Changing an antibody Fv against a putative phage tail fiber protein

The binder covers a patch of strands and loops on a putative tail fiber protein from an unclassified Caudoviricetes phage, where exposed nonpolar side chains lie among polar and charged ones. All structures and binding outcomes here are computed, and none has been measured.

Target sequence: MSVLLKNNARTTLATAISSVDTLIRVRVGHGDMFPTPTKPEEWFPVTIEDESGNIEVCRASLRNGDAISVQRGAEGSQARAFIAGAAVELRLTAGALADLKGMGGAGKLLLNITDAKLEGQ

Starting Fv: VH: EVQLQQSGPELVKPGASVKISCKASGYTGSYLVINWVKQSHGKNLEWIGLINLYDGVTRYNQKFKGKATLTVDKSSRTAYMELLSLTSEDSAVYYCARLGVFYGEFHVWGAGTTVTVSS VL: DIQMTQTTSSLSASLGDRVTISCRASQDIIFALHWYQQKPDGTVNLLIFYISRLNSGVPSRFSGSGSGTDYSLTISNLEQEDIATYFCQQNYDYPPTFGGGTKLEIK

Modelled complex:
Amino acid sequence: MSVLLKNNARTTLATAISSVDTLIRVRVGHGDMFPTPTKPEEWFPVTIEDESGNIEVCRASLRNGDAISVQRGAEGSQARAFIAGAAVELRLTAGALADLKGMGGAGKLLLNITDAKLEGQ
Amino acid sequence: EVQLQQSGPELVKPGASVKISCKASGYTGSYLVINWVKQSHGKNLEWIGLINLYDGVTRYNQKFKGKATLTVDKSSRTAYMELLSLTSEDSAVYYCARLGVFYGEFHVWGAGTTVTVSS
Amino acid sequence: DIQMTQTTSSLSASLGDRVTISCRASQDIIFALHWYQQKPDGTVNLLIFYISRLNSGVPSRFSGSGSGTDYSLTISNLEQEDIATYFCQQNYDYPPTFGGGTKLEIK
């Protein structure tokens, strides 16, 4: 797996989703705030949070414009319904950090420092 | 690894209903979605719908609304599909399949349940 | 609905041959293309997901390729156990849809 990160990726759901929907839509024109996976091993974390503080962690495998294809209920979270307007953000999760640490073997992690969230800053 | 065990073949009369099952075992994650697929002899595979075994939330192919009803027994991790008002066109093999965790593939399939509607 | 088309419904080849099965989508489905093998006894197995990724336990003689609307499954060095019907599937948007299948027979 090869996690992609991007600074300031935050928006809201354009349409409500149920616990079984795997294609989420963000506000028109906001999809470009998020990475675009170009290889099957690439992914990025997506966190959905509503005004009541319910949180779900998802893993995005595909983005086409404002439509993001995700695995629901990732990293021990529960898939659930969210209404339109729920926050949608790329947050550095434990799984994303573990993936970055696993890249230390034969390869190098290339980060754009302005696009990455790193601890100690 | 998830394993899906489907109920045995059904021979039913036109106008009746039938309820077939798909029991999931070996699953340890927090997200388990079962898809149902119809295969008629000489025809393509058709997706019927899906059900989340955690909360019972469903989604249906419009073609099968009113024909198929998906339910779950959460304690036994068993998905059910009920087919209503059976006709000869409902004679098919019905598969259940687990939705893959990351890519949306149908990762594991049951062996299929043959439903034969005989008039 | 996104229509998936496999124009070849059956295909006959010899052991050791290289066989290519085509699949076309009615719109761009990005990476969301999967291949399944249905054995003559009705058993269905995932072969390839996300265009080209082999499922665990699938022999390396199977490969997938394609992009946009045009996809293919290639079987090199055909073996007797490869007698089956092969289906492509999109799961980019609801409803998931399947190609009509390509039945592979070995002479």
């Amino acid at each position: 797996m090869s996690v992609l990160l991007k600074n300031n990726a935050r928006t809201t759901l354009a349409t409500a989703i149920s616990s079984v929907d795997t294609l989420i839509r963000v506000r028109v024109g906001h999809g470009d705030m998020f990475p675009t996976p170009t290889k099957p091993e690439e992914w990025f974390p997506v966190t959905i949070e509503d005004e009541s503080g319910n949180i779900e962690v998802c893993r995005a495998s595909l983005r086409n414009g404002d439509a993001i294809s995700v695995q629901r209920g990732a990293e021990g979270s529960q898939a659930r319904a969210f209404i339109a307007g729920a926050a949608v953000e790329l947050r550095l999760t434990a799984g994303a950090l573990a993936d970055l640490k696993g890249m230390g073997g034969a390869g190098k992690l290339l980060l754009n420092i302005t696009d990455a969230k790193l601890e100690g800053q | 690894e998830v394993q899906l065990q489907q109920s045995g073949p059904e021979l039913v009369k036109p106008g009746a209903s039938v309820k077939i099952s798909c029991k999931a075992s070996g699953y340890t994650g927090s997200y388990l979605v079962i898809n149902w697929v119809k295969q008629s002899h000489g025809k393509n595979l058709e997706w019927i719908g899906l059900i989340n075994l955690y909360d019972g939330v469903t989604r249906y192919n419009q073609k099968f609304k009113g024909k198929a009803t998906l339910t779950v027994d959460k304690s036994s991790r068993t998905a059910y599909m009920e087919l209503l008002s059976l006709t000869s066109e409902d004679s098919a093999v019905y598969y259940c399949a687990r939705l893959g965790v990351f890519y949306g593939e149908f990762h594991v399939w049951g062996a299929g349940t043959t439903v034969t509607v005989s008039s | 609905d996104i229509q998936m088309t496999q124009t070849t419904s059956s295909l006959s080849a010899s052991l050791g041959d290289r066989v290519t099965i085509s699949c076309r989508a009615s719109q761009d489905i990005i990476f969301a293309l999967h291949w399944y093998q249905q054995k003559p006894d009705g058993t269905v197995n995932l072969l390839i997901f996300y265009i080209s990724r082999l499922n665990s336990g699938v022999p390396s003689r199977f490969s997938g390729s394609g992009s946009g609307t045009d996809y293919s499954l290639t079987i090199s060095n055909l073996e007797q156990e490869d007698i089956a019907t092969y289906f492509c599937q999109q799961n980019y948007d609801y409803p998931p849809t399947f190609g009509g299948g390509t039945k592979l027979e070995i002479k």

Numbering runs sequentially along each chain, not by an antibody scheme. Binder residues are marked VH or VL, and unmarked residues belong to the target. Each mutant is made from and compared with the template, the best design so far.

1. Problem: What does VH Y54E + VH F102K + VL Y92F do? VH Tyr54 grazes Gln78, VH Phe102 in CDR-H3 rests against Met1, Trp43, Arg59 and Gln71, and VL Tyr92 hydrogen-bonds to Asn64. Solution: Predicted binding is weaker, and the mutant cannot be placed reliably. Replacing a ring with a positive charge beside the target's Arg59 may be costly, though any of the changes could contribute. The starting design remains the template.

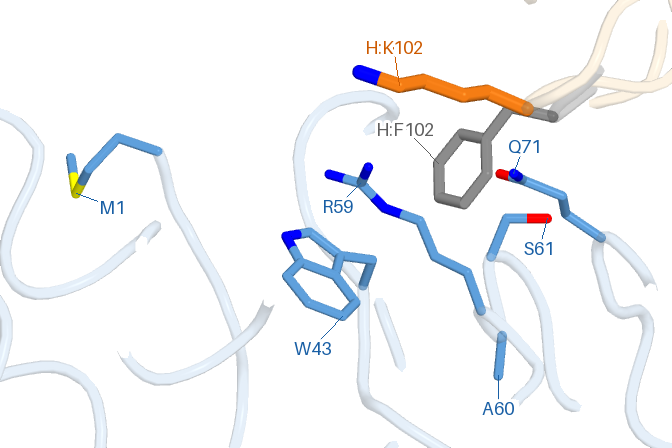
VH F102K near target Met1, Trp43, Arg59 and Gln71, with the old side chain gray, the new one orange and target residues blue. Each close-up shows one of several predicted models, with close polar atoms joined by dashes; a bond that most other predictions lack is treated as absent in the text.

2. Problem: How does VH Y31V + VH L50S + VH F102W fare? VH Tyr31 hydrogen-bonds to the Ser19 backbone and lies against Arg72 and Ala79, VH Leu50 touches Val20, and VH Phe102 sits by Trp43. Solution: This mutant is expected to be a weaker binder, with no dependable binding position. Valine and serine are smaller than the residues they replace and may loosen the hold on the Ser19–Val20 loop.

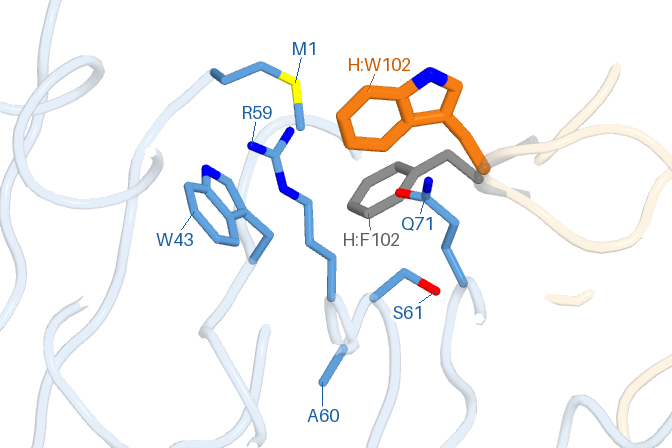
VH F102W beside target Met1, Trp43, Arg59 and Gln71.

3. Problem: What follows from VH S30T + VH L99R + VH F102W? VH Ser30 hydrogen-bonds to the Gly73 and Ser77 backbones, VH Leu99 has no stable contact, and VH Phe102 meets Met1, Trp43, Arg59 and Gln71. Solution: Predicted affinity increases, and this mutant becomes the template. VH Thr30 loses the serine's bonds, but VH Arg99 reaches the Val20 backbone with a hydrogen bond, and VH Trp102 lies against Trp43 and Arg59. Arginine's reach and tryptophan's broad ring may both help. The tryptophan also appears in mutant 2, which points to the other changes there as the likely cost.

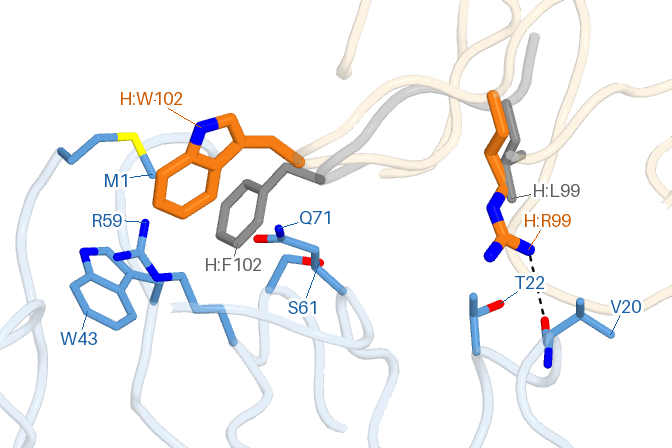
VH F102W + VH L99R with target Val20, Thr22, Trp43 and Arg59.

4. Problem: Does VL I30L matter? VL Ile30 in CDR-L1 touches Leu62 and Asn64. Solution: The change is predicted to be advantageous and joins the template. VL Leu30 touches only Leu62, so added contacts do not explain the gain. Leucine branches farther from the backbone and may simply fit better.

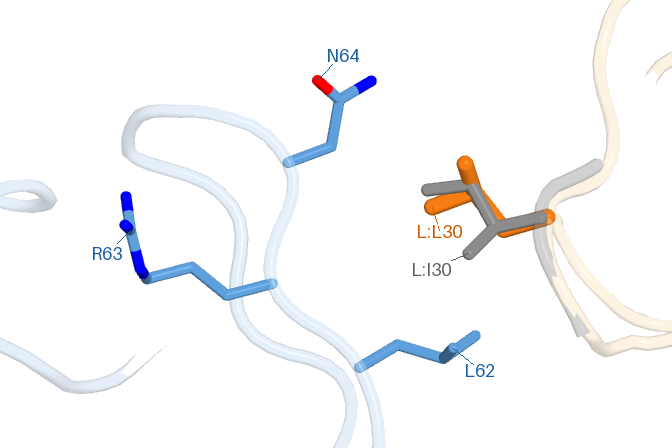
VL I30L next to target Leu62, Arg63 and Asn64.

5. Problem: What comes of VH Y31N + VL N55H + VL N91T? VH Tyr31 in CDR-H1 spans Ser19, Arg72 and Ala79, while neither VL asparagine has a lasting contact. Solution: The modelled interface deteriorates. VH Asn31 hydrogen-bonds to the Ser77 and Ala79 backbones, and both new VL residues stay out of contact. The new bonds probably cannot make up for the tyrosine's ring and its link to Ser19.

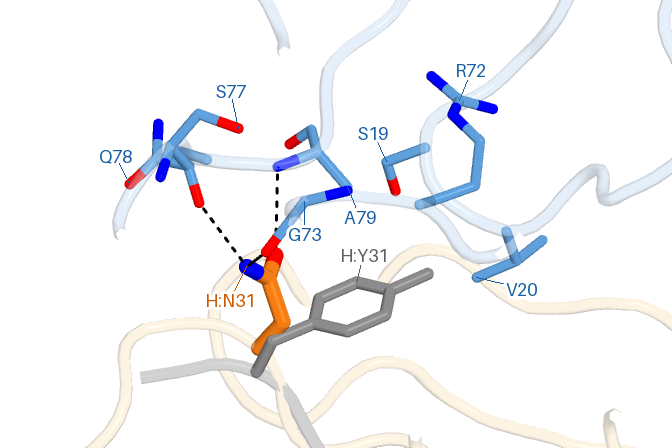
VH Y31N among target Ser19, Arg72, Ser77 and Ala79.

6. Problem: What is the effect of VL Y92E? VL Tyr92 in CDR-L3 hydrogen-bonds to Asn64. Solution: Predicted binding is much weaker, and no trustworthy complex emerges. Glutamate can accept hydrogen bonds, but a charge probably suits this site poorly compared with a largely nonpolar side chain.

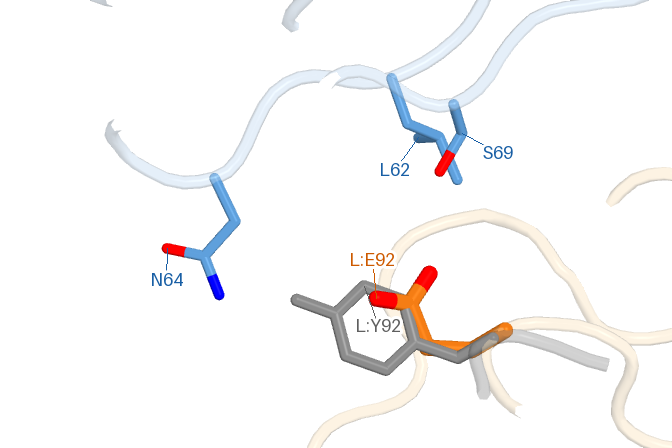
VL Y92E near target Leu62, Asn64 and Ser69.

7. Problem: How does VH D55S + VL L30Q + VL Y94F compare? VH Asp55 hydrogen-bonds to Ser19, VL Leu30 leans on Leu62, and VL Tyr94 brushes Val20 and Thr22. Solution: Predicted affinity decreases sharply, and the binder's placement is uncertain. Losing the aspartate's bond and making a nonpolar contact polar could each hurt, but their shares cannot be separated.

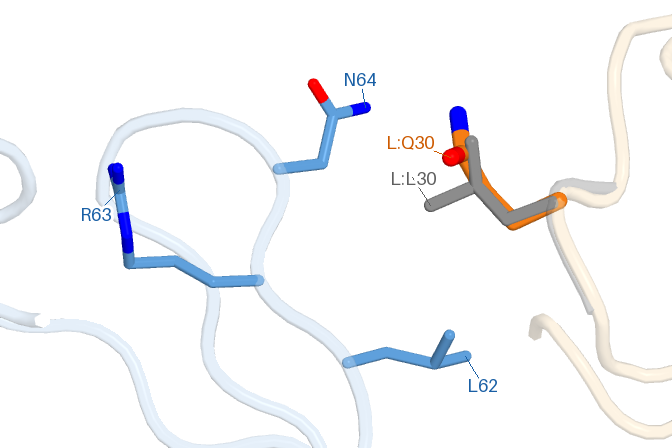
VL L30Q near target Leu62, Arg63 and Asn64, with the mutant laid onto the template's pose.

8. Problem: What happens with VH Y103H + VL L30P + VL Y92K? VH Tyr103 rests against Ser61, VL Leu30 against Leu62, and VL Tyr92 bonds to Asn64. Solution: The set is predicted to be very damaging. VH His103 just reaches Met1, VL Pro30 keeps Leu62, and VL Lys92 finds no partner. VL Tyr50 also stops leaning on Ser61, although VH gains bonds to Ser77 and Gln78. Together with mutant 6, this suggests that VL position 92 disfavors either charge.

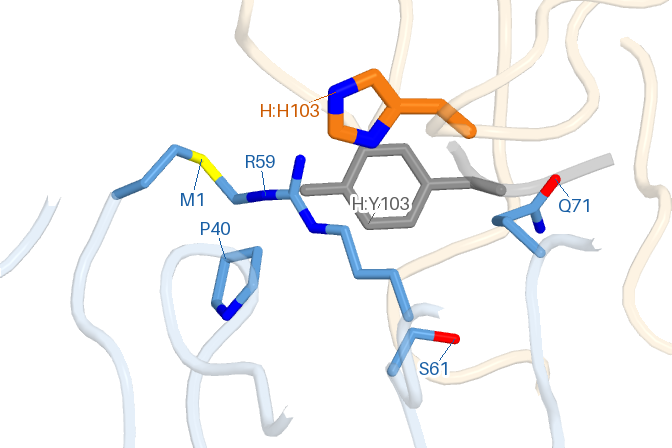
VH Y103H with target Met1, Arg59, Ser61 and Gln71.

9. Problem: What does VH G104P + VL A32G + VL Y92L bring? VH Gly104 has no stable contact, VL Ala32 grazes Leu62, and VL Tyr92 bonds to Asn64. Solution: The mutant is expected to be a stronger binder and becomes the template. VL Leu92 settles against Leu23, while VH Pro104 and VL Gly32 make no lasting contact. VH Arg99 gains Thr22, VH Trp102 gains Ser61 and VL Leu30 moves to Asn64, while VH Asn52, Val101 and Tyr103 lose contacts. The leucine pairing may help, as may altered loop shapes, but no change is tested alone.

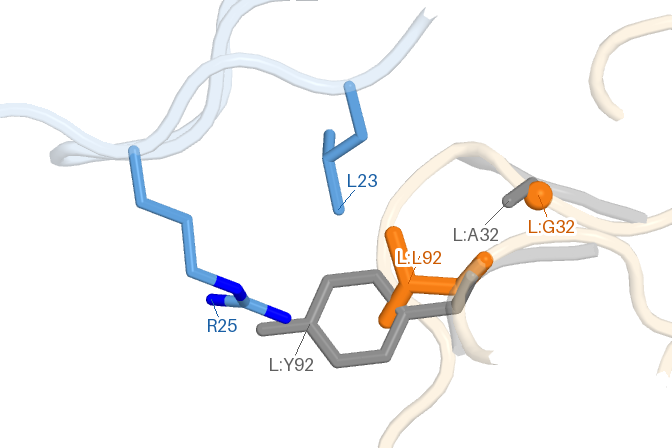
VL Y92L + VL A32G near target Leu23 and Arg25, with the old binder laid onto the new pose.

10. Problem: What about VH E105G? VH Glu105 in CDR-H3 only skims Thr22. Solution: Predicted affinity decreases. The glycine makes no contact, VH Tyr31 loses Arg72, and VH Val101 regains Gln71. So slight an original contact hardly explains the result, and the glutamate may instead support the loop's shape.

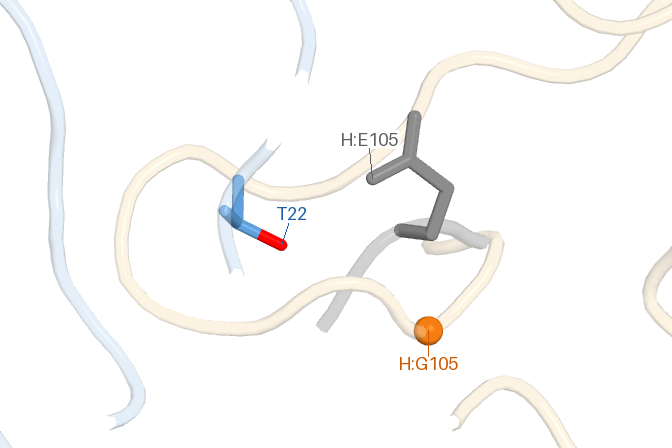
VH E105G beside target Thr22.

11. Problem: Where does VH V57L + VH R59H + VL L30T lead? In CDR-H2, VH Val57 touches Val20 and VH Arg59 forms a salt bridge with Asp21, while VL Leu30 lies against Asn64. Solution: The modelled interface deteriorates greatly. VH Leu57 keeps Val20, but VH His59 has no partner and VL Thr30 scarcely reaches Asn64. Backbone bonds from VH Tyr31 to Ser19 and VH Arg99 to Val20 vanish, while others form at Ser77 and Ser61. Histidine, shorter and mostly neutral, probably cannot anchor the Asp21 loop.

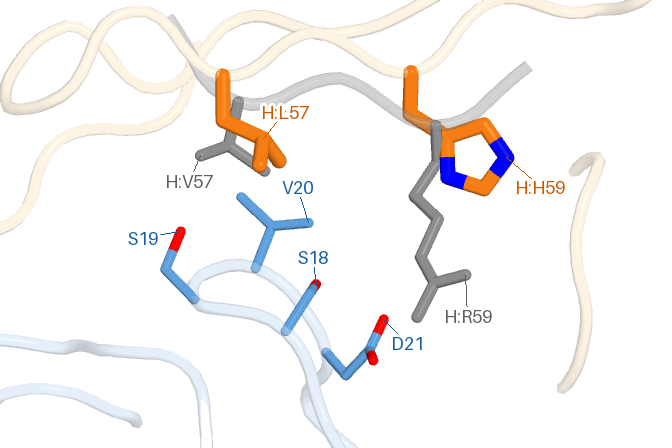
VH V57L + VH R59H against target Ser19, Val20 and Asp21.

12. Problem: What results from VH Y54V + VH R59S + VL F31Y? VH Tyr54 grazes Gln78, VH Arg59 pairs with Asp21, and VL Phe31 nestles among Leu23, Leu62, Arg63, Asn64, Ala67 and Ser69. Solution: A much weaker binder is expected. The Fv shifts, with VH Val54 still grazing Gln78 and VH Ser59 brushing Val20. VL Tyr31 bonds to the Ser61 backbone but keeps only Leu62 of its former neighbors. The salt bridge and the same two backbone bonds are lost again, and the added hydroxyl may not fit the phenylalanine's niche.

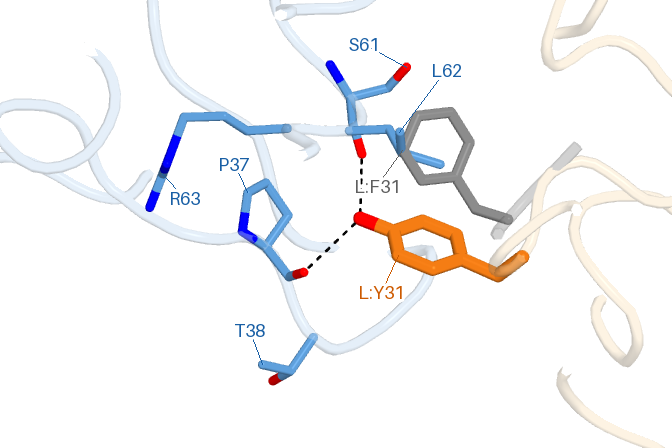
VL F31Y near target Ser61, Leu62 and Arg63, with the old binder laid onto the new pose.

13. Problem: How does VH R59F + VL Y50E + VL Y94T perform? VH Arg59 and VL Tyr94 both engage Asp21, while VL Tyr50 covers Leu62 and hydrogen-bonds to Ser69. Solution: Predicted binding is far weaker, with no credible arrangement of the complex. Both partners of Asp21 are replaced and a charge takes the place of the ring on Leu62, and either could be responsible.

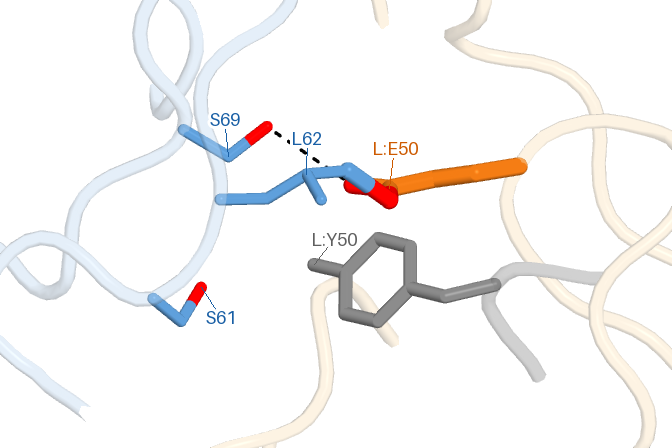
VL Y50E beside target Ser61, Leu62 and Ser69.

14. Problem: What does VL Y50R do alone? VL Tyr50 in CDR-L2 contacts Leu62 and Ser69. Solution: The change is predicted to be damaging. The Fv shifts, and VL Arg50 lies against Pro40 and bonds to its backbone. VL Phe31 leaves Leu23 and picks up Thr38 and Lys39, while VH Arg99 loses Thr22 and VH Trp102 loses Ser61. An uncharged ring on Leu62 seems to help hold the binder in place.

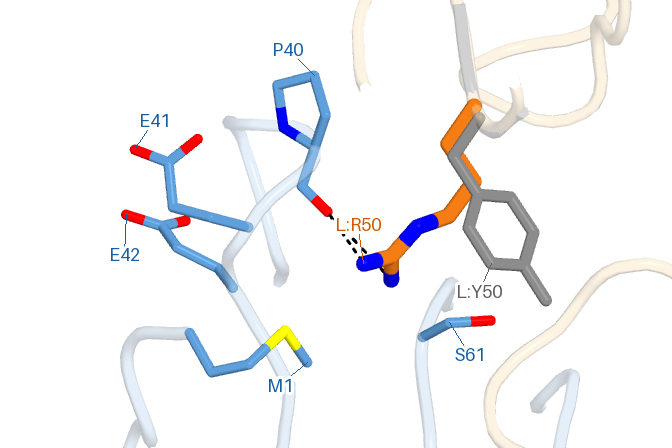
VL Y50R near target Pro40, Glu41, Glu42 and Ser61, with the old binder laid onto the new pose.

15. Problem: What is the result of VH Y31S + VH W102F + VL L30I? VH Tyr31 spans Ser19, Arg72 and Ala79, VH Trp102 meets Met1, Trp43, Arg59 and Ser61, and VL Leu30 touches Asn64. Solution: Predicted affinity decreases. VH Ser31 makes no contact, VH Phe102 retains only Met1 and Arg59, and VL Ile30 keeps Asn64, while VL Phe31 loses Ala67. The smaller VH side chains probably cover too little of the target.

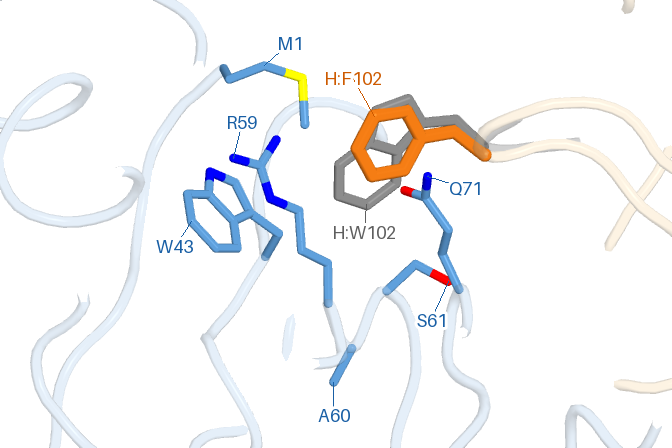
VH W102F with target Met1, Trp43, Arg59 and Ser61.

16. Problem: How does VH V57S + VH E105S + VL R53Q turn out? VH Val57 touches Val20, VH Glu105 skims Thr22, and VL Arg53 lies along Pro40 and Leu62. Solution: The combination is predicted to be severely damaging, and the Fv finds no reliable position. Less nonpolar cover for Val20, a shorter side chain by Pro40 and the loss of the glutamate may all contribute.

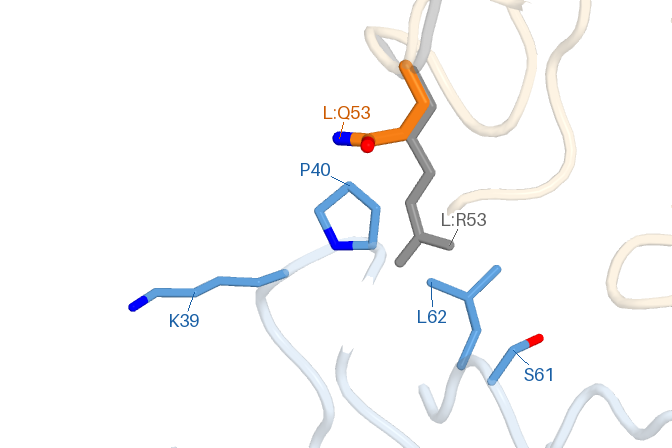
VL R53Q near target Lys39, Pro40 and Leu62, with the mutant laid onto the template's pose.

The best design is mutant 9, which carries VH S30T + L99R + F102W + G104P and VL I30L + A32G + Y92L. It is expected to be a much stronger binder than the starting Fv, although its modelled interface is only moderately confident.

Final Fv: VH: EVQLQQSGPELVKPGASVKISCKASGYTGTYLVINWVKQSHGKNLEWIGLINLYDGVTRYNQKFKGKATLTVDKSSRTAYMELLSLTSEDSAVYYCARRGVWYPEFHVWGAGTTVTVSS VL: DIQMTQTTSSLSASLGDRVTISCRASQDILFGLHWYQQKPDGTVNLLIFYISRLNSGVPSRFSGSGSGTDYSLTISNLEQEDIATYFCQQNLDYPPTFGGGTKLEIK

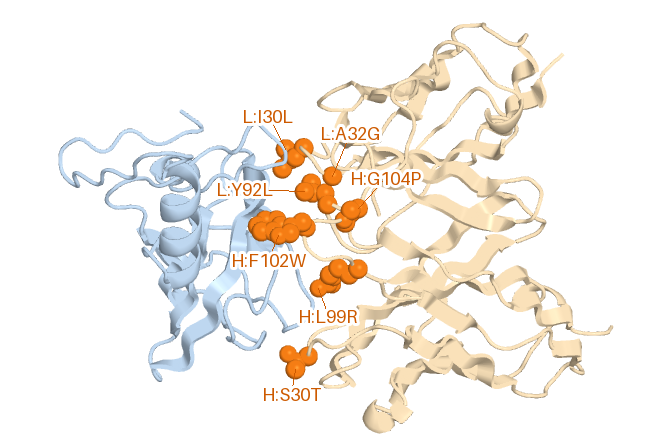
The final complex, with the target pale blue, the binder pale orange and side chains that differ from the start as orange spheres.

Around the target's Ser19–Thr22 loop, the predictions favor nonpolar cover for Val20 from VH Leu50 and Val57, ringed by polar partners. VH Arg59 and VL Tyr94 engage Asp21, VH Asp55 and Tyr31 bond to Ser19, and VH Arg99 reaches the Val20 backbone. On the strands, they favor a large aromatic at VH 102 against Trp43 and the target's Arg59, phenylalanine at VL 31 between Leu23 and Leu62, tyrosine at VL 50, and leucines at VL 30 and 92. VL Asp93 adds a salt bridge to Arg25, though it is never varied.

The predictions argue against a charge at VL 50 or 92 and against glycine at VH 105, each supported by a single change. They also disfavor shrinking VH Tyr31 or replacing VH Arg59, although that evidence comes only from combined changes.